# Fitting an antibody to a Thermovibrio glutaredoxin

The starting design was an antibody Fv, a heavy and a light variable domain, with no settled place on its target: the model could not position it with confidence. That target was glutaredoxin 2 from Thermovibrio, or possibly one domain of it. All structures and outcomes here were computed, and none was measured in the lab.

Target: MRLLFFSSARCSVCEPLKEKVKAAAEEFGVEFKELPLEQFPQEAAQRLIFSAPTVVAEEEGRELRRWSGVFSVESVREFLRRYKS

Starting design: VH: DVQLQESGPSLVKPSQTLSLTCSVTGDSIFGGAASWIRKFPGNRLEYMGYVFYGLYTLYNPSLKSRISITRDTSKNQYYLDLNSVTTEDTATYYCANIDGDYWGQGTLVTVSA VL: DIVLTQSPATLSVTPGNSVSLSCRASQSIFFSLHWYQQKSHESPRLLIKFEDDLESGIPSRFSGSGSGTDFTLSINSVETEDFGMYFCQQYLDKLRTFGGGTKLEIK

A model of the two together, with the target as the first chain:
Amino acid sequence: MRLLFFSSARCSVCEPLKEKVKAAAEEFGVEFKELPLEQFPQEAAQRLIFSAPTVVAEEEGRELRRWSGVFSVESVREFLRRYKS
Amino acid sequence: DVQLQESGPSLVKPSQTLSLTCSVTGDSIFGGAASWIRKFPGNRLEYMGYVFYGLYTLYNPSLKSRISITRDTSKNQYYLDLNSVTTEDTATYYCANIDGDYWGQGTLVTVSA
Amino acid sequence: DIVLTQSPATLSVTPGNSVSLSCRASQSIFFSLHWYQQKSHESPRLLIKFEDDLESGIPSRFSGSGSGTDFTLSINSVETEDFGMYFCQQYLDKLRTFGGGTKLEIK
């Protein structure tokens, strides 16, 4: 399983949120990958991603869950906890 | 707030094309994606497909030869065309956003000779 | 195609009692299940996303549980406004199929 973090240069909250989500992924031994929308438009379109920040939890190319807009890192941790349990 | 509203004919004859419009208010045209869902008599829901940003579409395989979903960004509208209808296409048709938290009111379309 | 089977087809309940509605998937969908309510003459209303995430504005008497292939929507102390149809929908595939529905009706 991996977390994909879709970010944007115009997203002021993306850098601090990215660091926290990356730390959560590392805590649970989950791969983390940042995908700036400006550099990865095809990956964003394939996953129906309209805006940053958006986090996608993915397993073998299949989406398990996403978080977009306003969300807490604790919500991401809770999902990872449930998945790893 | 985002609002969606379906419009189009309430009665269509067999073999004709069913054409519906979804009008969206309060949504960004650059974030624009919509799906079409229908509810048959007997309360079964069918996901018909979606269009994303006017470039990417997915259609239910059971409908793929008959269905077209398109977008007009200048009008903030989405369109459903369903060709060669039969009485089995009688249903209430909904447009919704991709996430499923905004739905139109639905429009009943009866296919009858 | 992922097939979702809802049971029971109809559930009769006295207001104040609690109920559970079942949705079973033909293959593992992990947590990728949404629940909708549809009352007579209304559009579907999203209740729960991704198995257990309650949508904003939905009463806390609604909850979701399960994973993989076996999912449950629970309504604690059913109110008269809760009667209607309930549908599950899978989000694992982009073709976002629905279950056949459960009708919740007054006993």

Antibody residues carry H: or L: for the heavy or light chain and are numbered sequentially along each, while unprefixed residues belong to the target. Each round mutated the template, meaning the best design so far, and was compared with it.

## CDR-L1 and the target's strand

Round 1 changed L:Ser32 to Asn in CDR-L1, and the predicted effect was positive. The Fv now took up a defined position, with L:Asn32 hydrogen bonding to the backbone of Glu63 and Leu64 in a target strand. Asparagine reaches farther than serine, and its amide can both donate and accept hydrogen bonds, which probably suited that stretch of backbone. This design became the template.

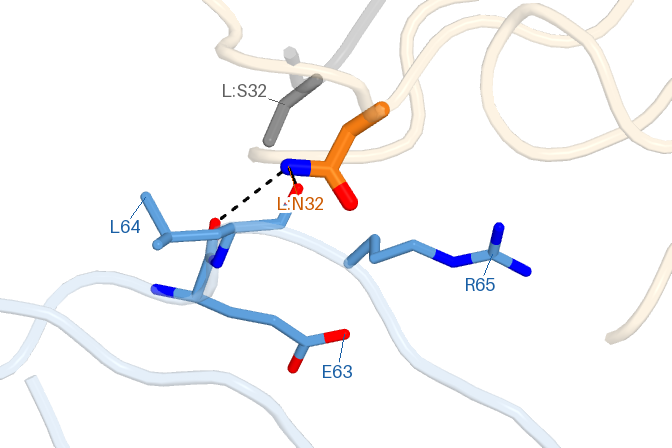
L:Ser32 to Asn, with the old side chain in gray, the new one in orange and the target's Glu63, Leu64 and Arg65 in blue. These views use one predicted model apiece and draw its polar contacts as dashes; the description keeps to bonds found in a majority of the models.

Round 2 paired L:Phe30 to Ser with L:Phe31 to Met. The modelled interaction got much weaker. In the template, L:Phe30 lay against Arg62 and Leu64, while L:Phe31 made a backbone hydrogen bond with Leu64 and nestled among Leu64, Phe79 and Tyr83. Without the two rings the Fv had no reliable placement, though the loss could not be pinned on either mutation.

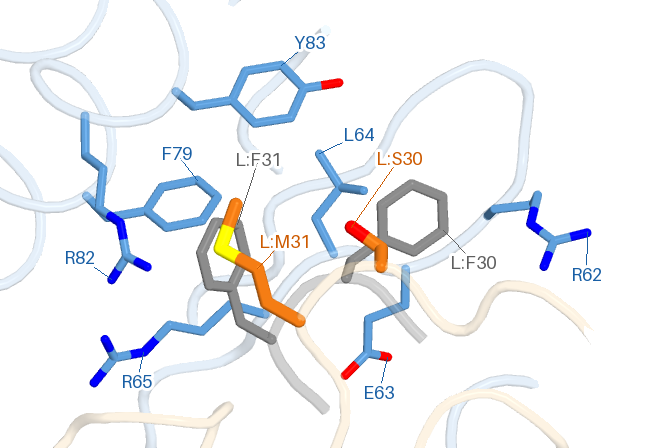
L:Phe30 to Ser and L:Phe31 to Met, beside the target's Arg62 through Arg65, Phe79, Arg82 and Tyr83.

In round 3, L:Phe30 to Trp came with L:Lys94 to Leu in CDR-L3, and the predicted effect was strongly negative. The binding position became uncertain again. Leucine cannot make the hydrogen bond that the lysine had offered to the backbone of Gln46, and tryptophan may have been too bulky beside Arg62 and Leu64. Either could have been responsible.

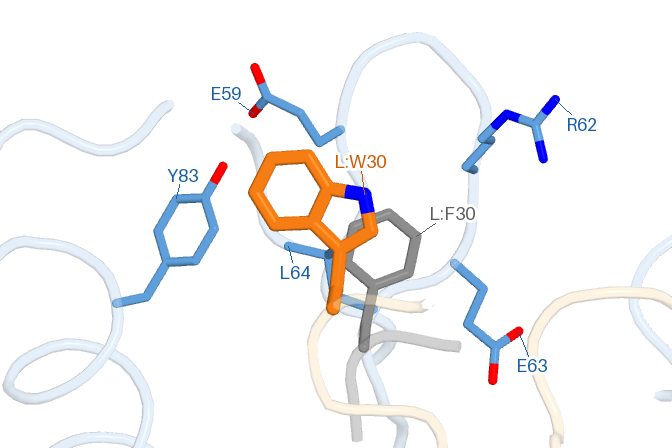
L:Phe30 to Trp, near the target's Glu59, Arg62, Glu63, Leu64 and Tyr83.

Round 4 combined L:Phe31 to Lys with L:Asn32 to Ser, which made the modelled interaction far weaker. No dependable complex emerged. The pair removed the amide that had held the strand and put a positive charge where a ring had met hydrophobic side chains, close to the target's arginines. Both were plausible liabilities.

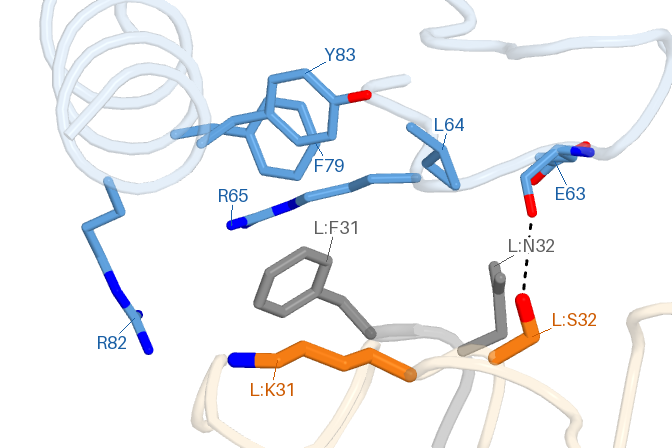
L:Phe31 to Lys and L:Asn32 to Ser, with the target's Glu63, Leu64, Arg65, Phe79, Arg82 and Tyr83.

## CDR-L2 and the neighboring loops

Round 5 tried L:Phe30 to Leu together with L:Phe50 to Glu in CDR-L2. The predicted effect was sharply negative. L:Phe50 had rested against Arg65 and Arg66, whose flat, charged ends can stack on an aromatic ring. Glutamate might seem a natural partner for them, but with both mutations present the model could not settle on an arrangement.

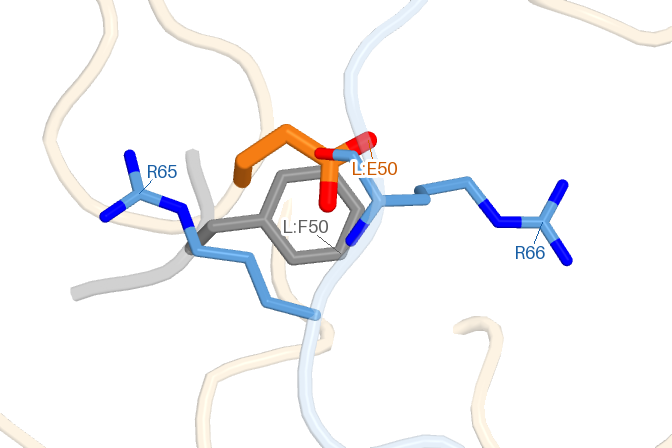
L:Phe50 to Glu, next to the target's Arg65 and Arg66.

With H:Asp99 to His in CDR-H3 and L:Phe50 to Ser, round 6 gave a weaker modelled interaction. The histidine pressed against the target's Phe50, which the aspartate had only grazed, but the small serine kept little of the ring's contact with Arg65 and Arg66. L:Asp52 gained a salt bridge to Arg65 while L:Asp53 lost its own. L:Glu51 also let go of Arg82, and L:Phe31 of Tyr83. The light-chain losses seemed to outweigh the gains.

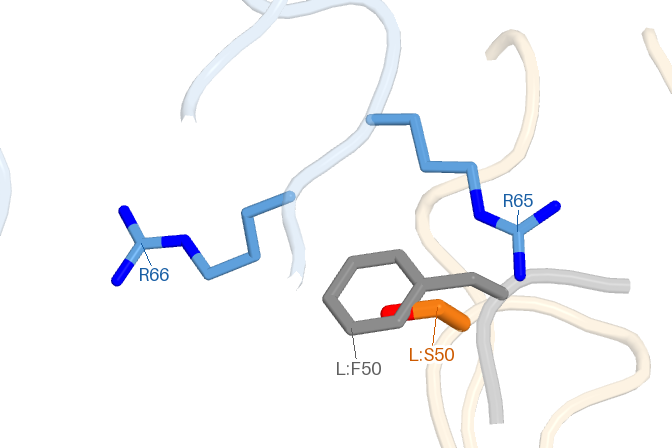
L:Phe50 to Ser, alongside the target's Arg65 and Arg66.

Round 7 made L:Phe30 to Leu on its own, and the modelled interaction weakened greatly. The contacts with Arg62 and Leu64 gave way to an uncertain placement. Since leucine is also hydrophobic, the position apparently needed the size or flat face of a ring. This mutation alone could have accounted for round 5, leaving the glutamate's effect there unresolved.

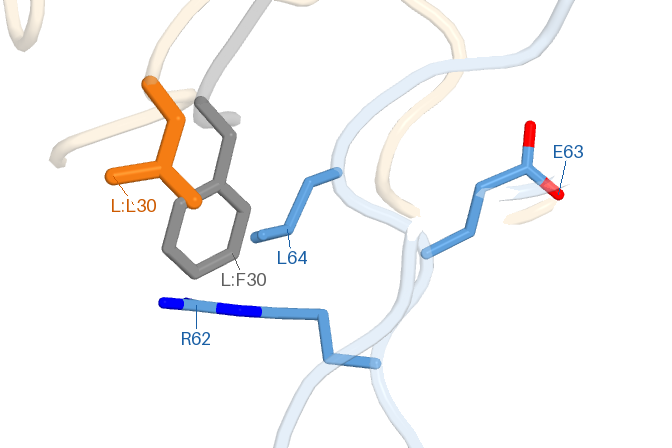
L:Phe30 to Leu, by the target's Arg62, Glu63 and Leu64.

Round 8 brought H:Ile98 to Met in CDR-H3 and L:Asn32 to Val, with a strongly negative predicted effect. The Fv lost its defined position. Valine's side chain cannot hydrogen bond to the backbone of Glu63 and Leu64, and flexible methionine may have supported the target's Phe50 less well than isoleucine had. Their shares could not be separated.

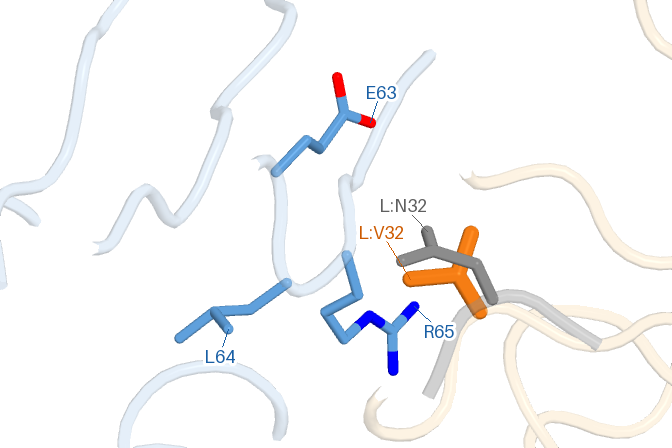
L:Asn32 to Val, laid onto the earlier design's pose, with the target's Glu63, Leu64 and Arg65.

In round 9, L:Glu51 to Leu and L:Asp52 to Gly, both in CDR-L2, left the modelled interaction much weaker. Each acid had formed a salt bridge with Arg82 on a target helix, and without them no convincing complex was found. Arg82 probably needed an acidic partner, although the glycine may also have loosened the loop.

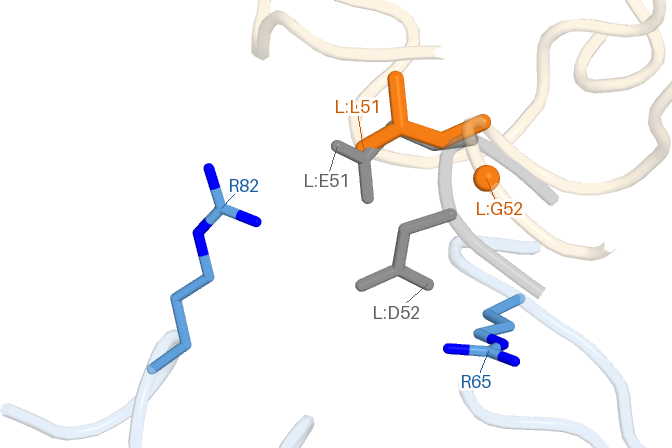
L:Glu51 to Leu and L:Asp52 to Gly, near the target's Arg65 and Arg82.

## Light-chain contacts along the strand and helix

Round 10 changed L:Phe30 to Tyr, and the predicted effect was neutral. Tyrosine kept the contacts with Arg62 and Leu64 and added a hydrogen bond to Arg62. In the heavy chain, H:Phe52 picked up Ile49 while H:Ala33 lost the target's Phe50. Preserving the six-membered ring seemed to be enough, and the extra bond brought no net gain. The round 1 template stayed.

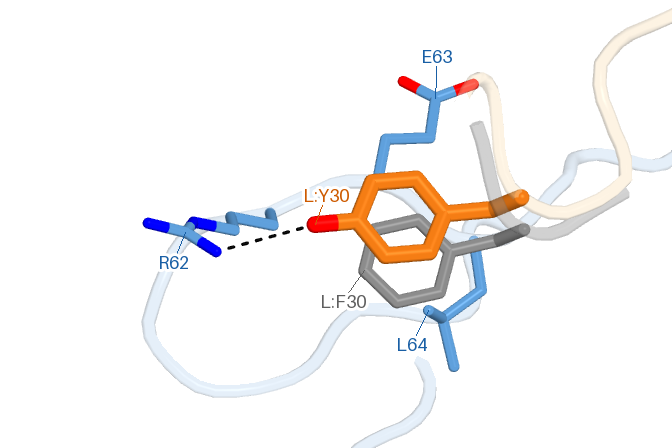
L:Phe30 to Tyr, beside the target's Arg62, Glu63 and Leu64.

Round 11 joined H:Tyr53 to Trp in CDR-H2 with L:Phe31 to Tyr, leaving the modelled interaction essentially unchanged. Neither ring at H:53 made lasting contact with the target. L:Tyr31 kept the backbone bond to Leu64 and the contacts with Phe79 and Tyr83, but its ring leaned on Arg82 in place of Leu64. H:Phe52 again reached Ile49. These looked like even trades, and neither mutation was kept.

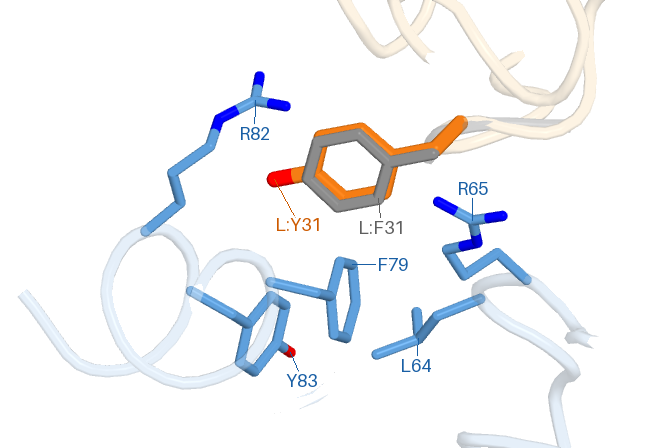
L:Phe31 to Tyr, among the target's Leu64, Arg65, Phe79, Arg82 and Tyr83.

Round 12 combined L:Phe31 to Met with L:Asp53 to Glu in CDR-L2. The modelled interaction got much stronger. Methionine gave up the old ring's contacts and the backbone bond to Leu64, lying along Arg65 instead, while L:Phe30 moved from Arg62 to Phe79 and Arg82. The longer acid at L:53 kept the salt bridge to Arg65, and H:Tyr56 reached Gln42. L:Asn32 lost its bond to Leu64, and L:Asp52 its bridge to Arg82.

A flexible residue at L:31 may have let the neighboring ring settle against the helix. That would fit round 2, where the same methionine had only serine beside it, but neither mutation was tested alone. Both entered the template.

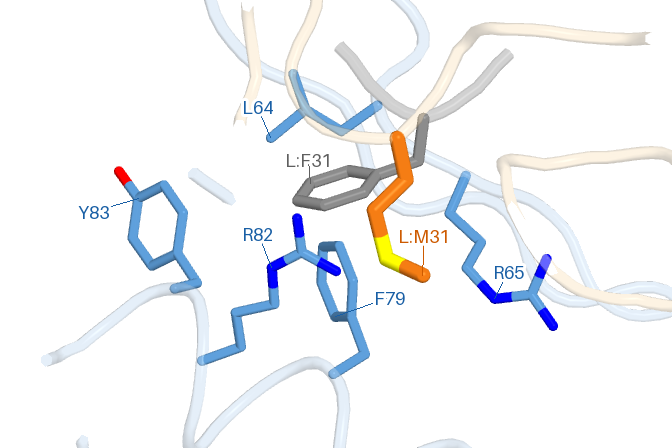
L:Phe31 to Met, with the target's Leu64, Arg65, Phe79, Arg82 and Tyr83.

Round 13 made two CDR-L3 mutations, L:Leu92 to Val and L:Asp93 to Glu, and the predicted effect was positive. The smaller valine no longer touched Leu64 but kept the contact with Arg62 and the backbone hydrogen bond to Glu63. The glutamate only brushed Arg62, where the aspartate had made a salt bridge. The backbone of L:Ser28 gained a hydrogen bond to Arg62, and H:Tyr56 left Gln42. With more lost than gained, the contacts did not readily explain the improvement. Both mutations were carried forward.

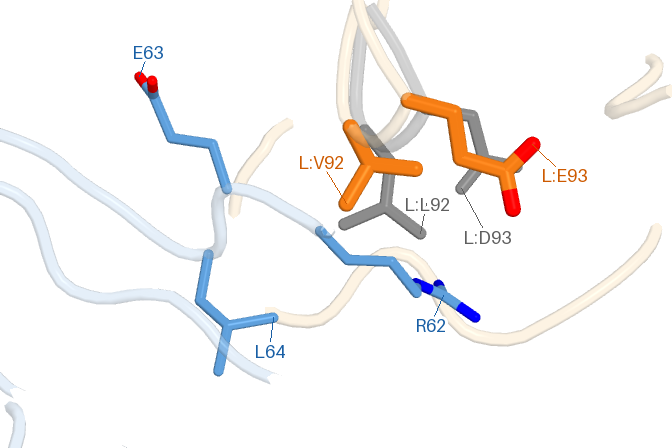
L:Leu92 to Val and L:Asp93 to Glu, next to the target's Arg62, Glu63 and Leu64.

Round 14 paired L:Asn32 to Tyr with L:Phe50 to Glu, and the modelled interaction became far weaker. The model could no longer place the Fv reliably. A bulky ring had replaced the amide bonded to the backbone of Glu63, and the ring against Arg65 and Arg66 was gone, so two supports along one strand had changed at once.

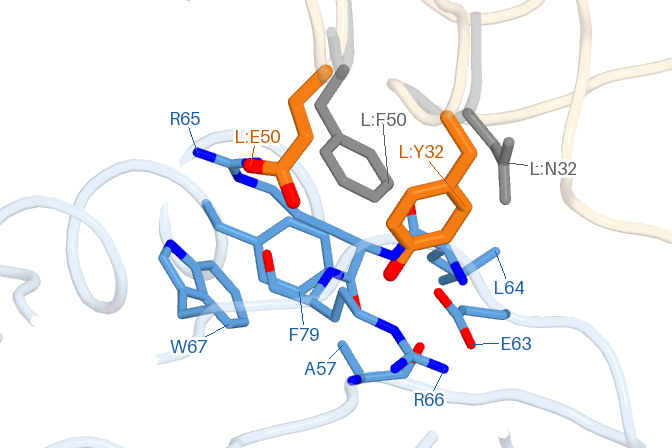
L:Asn32 to Tyr and L:Phe50 to Glu, laid onto the earlier design's pose, with the target's Ala57, Glu63 through Trp67 and Phe79.

## The heavy-chain patch and CDR-L1

Round 15 changed only H:Ile98 to Pro, and the predicted effect was heavily negative. Isoleucine had sat against Leu48 and Phe50 in a target loop, and its replacement left the complex ill defined. Proline has less reach and constrains the backbone, so it may have both shrunk this hydrophobic contact and distorted CDR-H3.

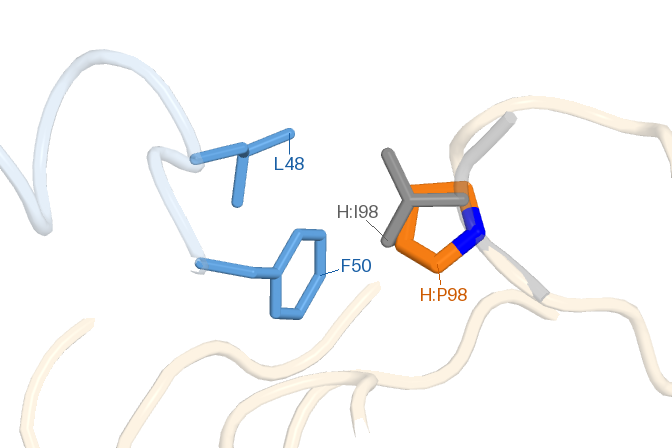
H:Ile98 to Pro, laid onto the earlier design's pose, by the target's Leu48 and Phe50.

In round 16, H:Tyr56 to Leu in CDR-H2 accompanied L:Phe30 to Tyr. The modelled interaction weakened markedly. Leucine kept the contact with Ala45 and added Gln46. L:Tyr30 hydrogen bonded to Glu59 and stayed on Leu64 and Tyr83, but lost Phe79 and Arg82, while L:Met31 traded Arg82 for Tyr83. Tyrosine had been harmless in round 10, so its hydroxyl may have suited the ring's new site less well, or the heavy-chain mutation may have been the cause.

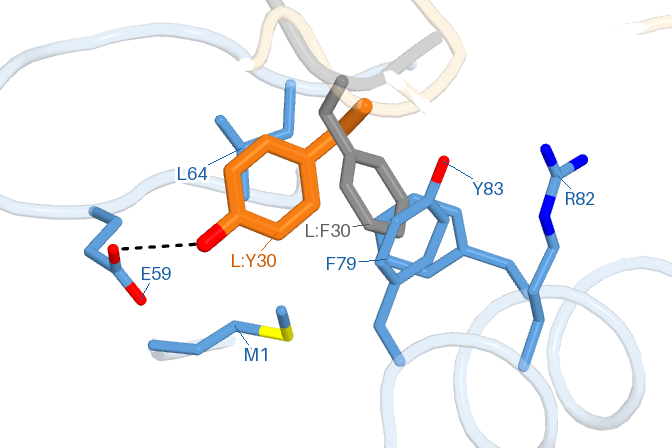
L:Phe30 to Tyr, near the target's Met1, Glu59, Leu64, Phe79, Arg82 and Tyr83.

Round 17 changed L:Asn32 to Asp, with a large negative predicted effect. Where the amide had bonded to the backbone of Glu63, the acid left the Fv without a trustworthy position. Aspartate has almost the same shape, but it cannot donate a hydrogen bond to a backbone carbonyl, and it would bring a negative charge near Glu63. Either difference could explain the loss.

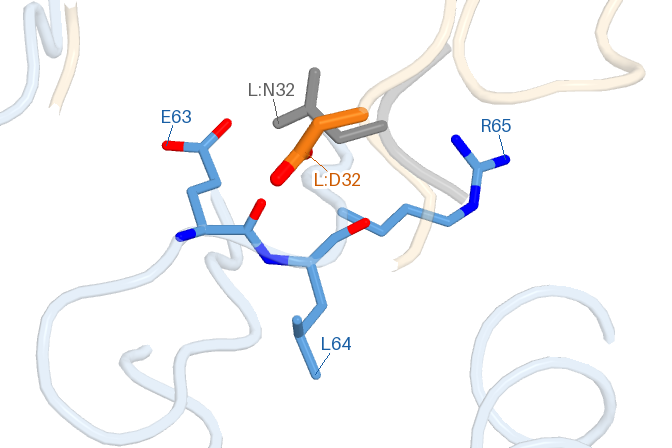
L:Asn32 to Asp, laid onto the earlier design's pose, with the target's Glu63, Leu64 and Arg65.

## The assembled interface

The best design was the template from round 13. It carried L:Phe31 to Met, L:Ser32 to Asn, L:Asp53 to Glu, L:Leu92 to Val and L:Asp93 to Glu. Its modelled interaction was far stronger than at the start, and its interface was predicted with confidence.

Final design: VH: DVQLQESGPSLVKPSQTLSLTCSVTGDSIFGGAASWIRKFPGNRLEYMGYVFYGLYTLYNPSLKSRISITRDTSKNQYYLDLNSVTTEDTATYYCANIDGDYWGQGTLVTVSA VL: DIVLTQSPATLSVTPGNSVSLSCRASQSIFMNLHWYQQKSHESPRLLIKFEDELESGIPSRFSGSGSGTDFTLSINSVETEDFGMYFCQQYVEKLRTFGGGTKLEIK

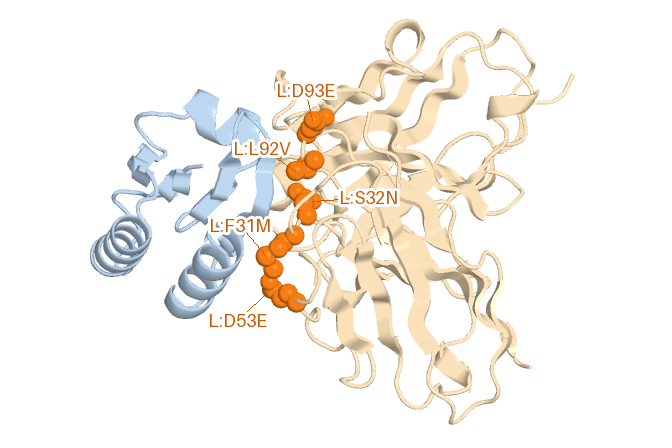
The whole final complex, with the target in pale blue, the binder in pale orange and side chains that differ from the start as orange spheres.

## What this target wants from a binder

The predictions favored a light chain that held the strand from Arg62 to Arg66 and the helix beside it. The clearest preferences were asparagine at L:32, bonding to the backbone of Glu63, and phenylalanine at L:30, against Leu64, Phe79, Arg82 and Tyr83. Methionine at L:31 was favored in company with that ring and L:Glu53. In CDR-L3, L:Tyr91 and the backbone of L:Val92 also bonded to Glu63, and L:Lys94 reached the backbone of Gln46.

The target's arginines were best met by a mix of rings and acids: L:Phe50 against Arg65 and Arg66, L:Glu53 paired with Arg65, and L:Glu51 with Arg82. The heavy chain supplied hydrophobic cover for Ala45, Leu48 and Phe50, through H:Ile98, H:Ala33 and the aromatic residues of CDR-H2.

On their own, leucine at L:30, aspartate at L:32 and proline at H:98 each made the modelled interaction much weaker. Removing the L:50 ring or stripping the acids from L:51 and L:52 was also disfavored, though only tested in pairs of mutations. Overall, the predictions favored keeping the amide, rings and acids that fitted this surface, and an added contact alone was no promise of improvement.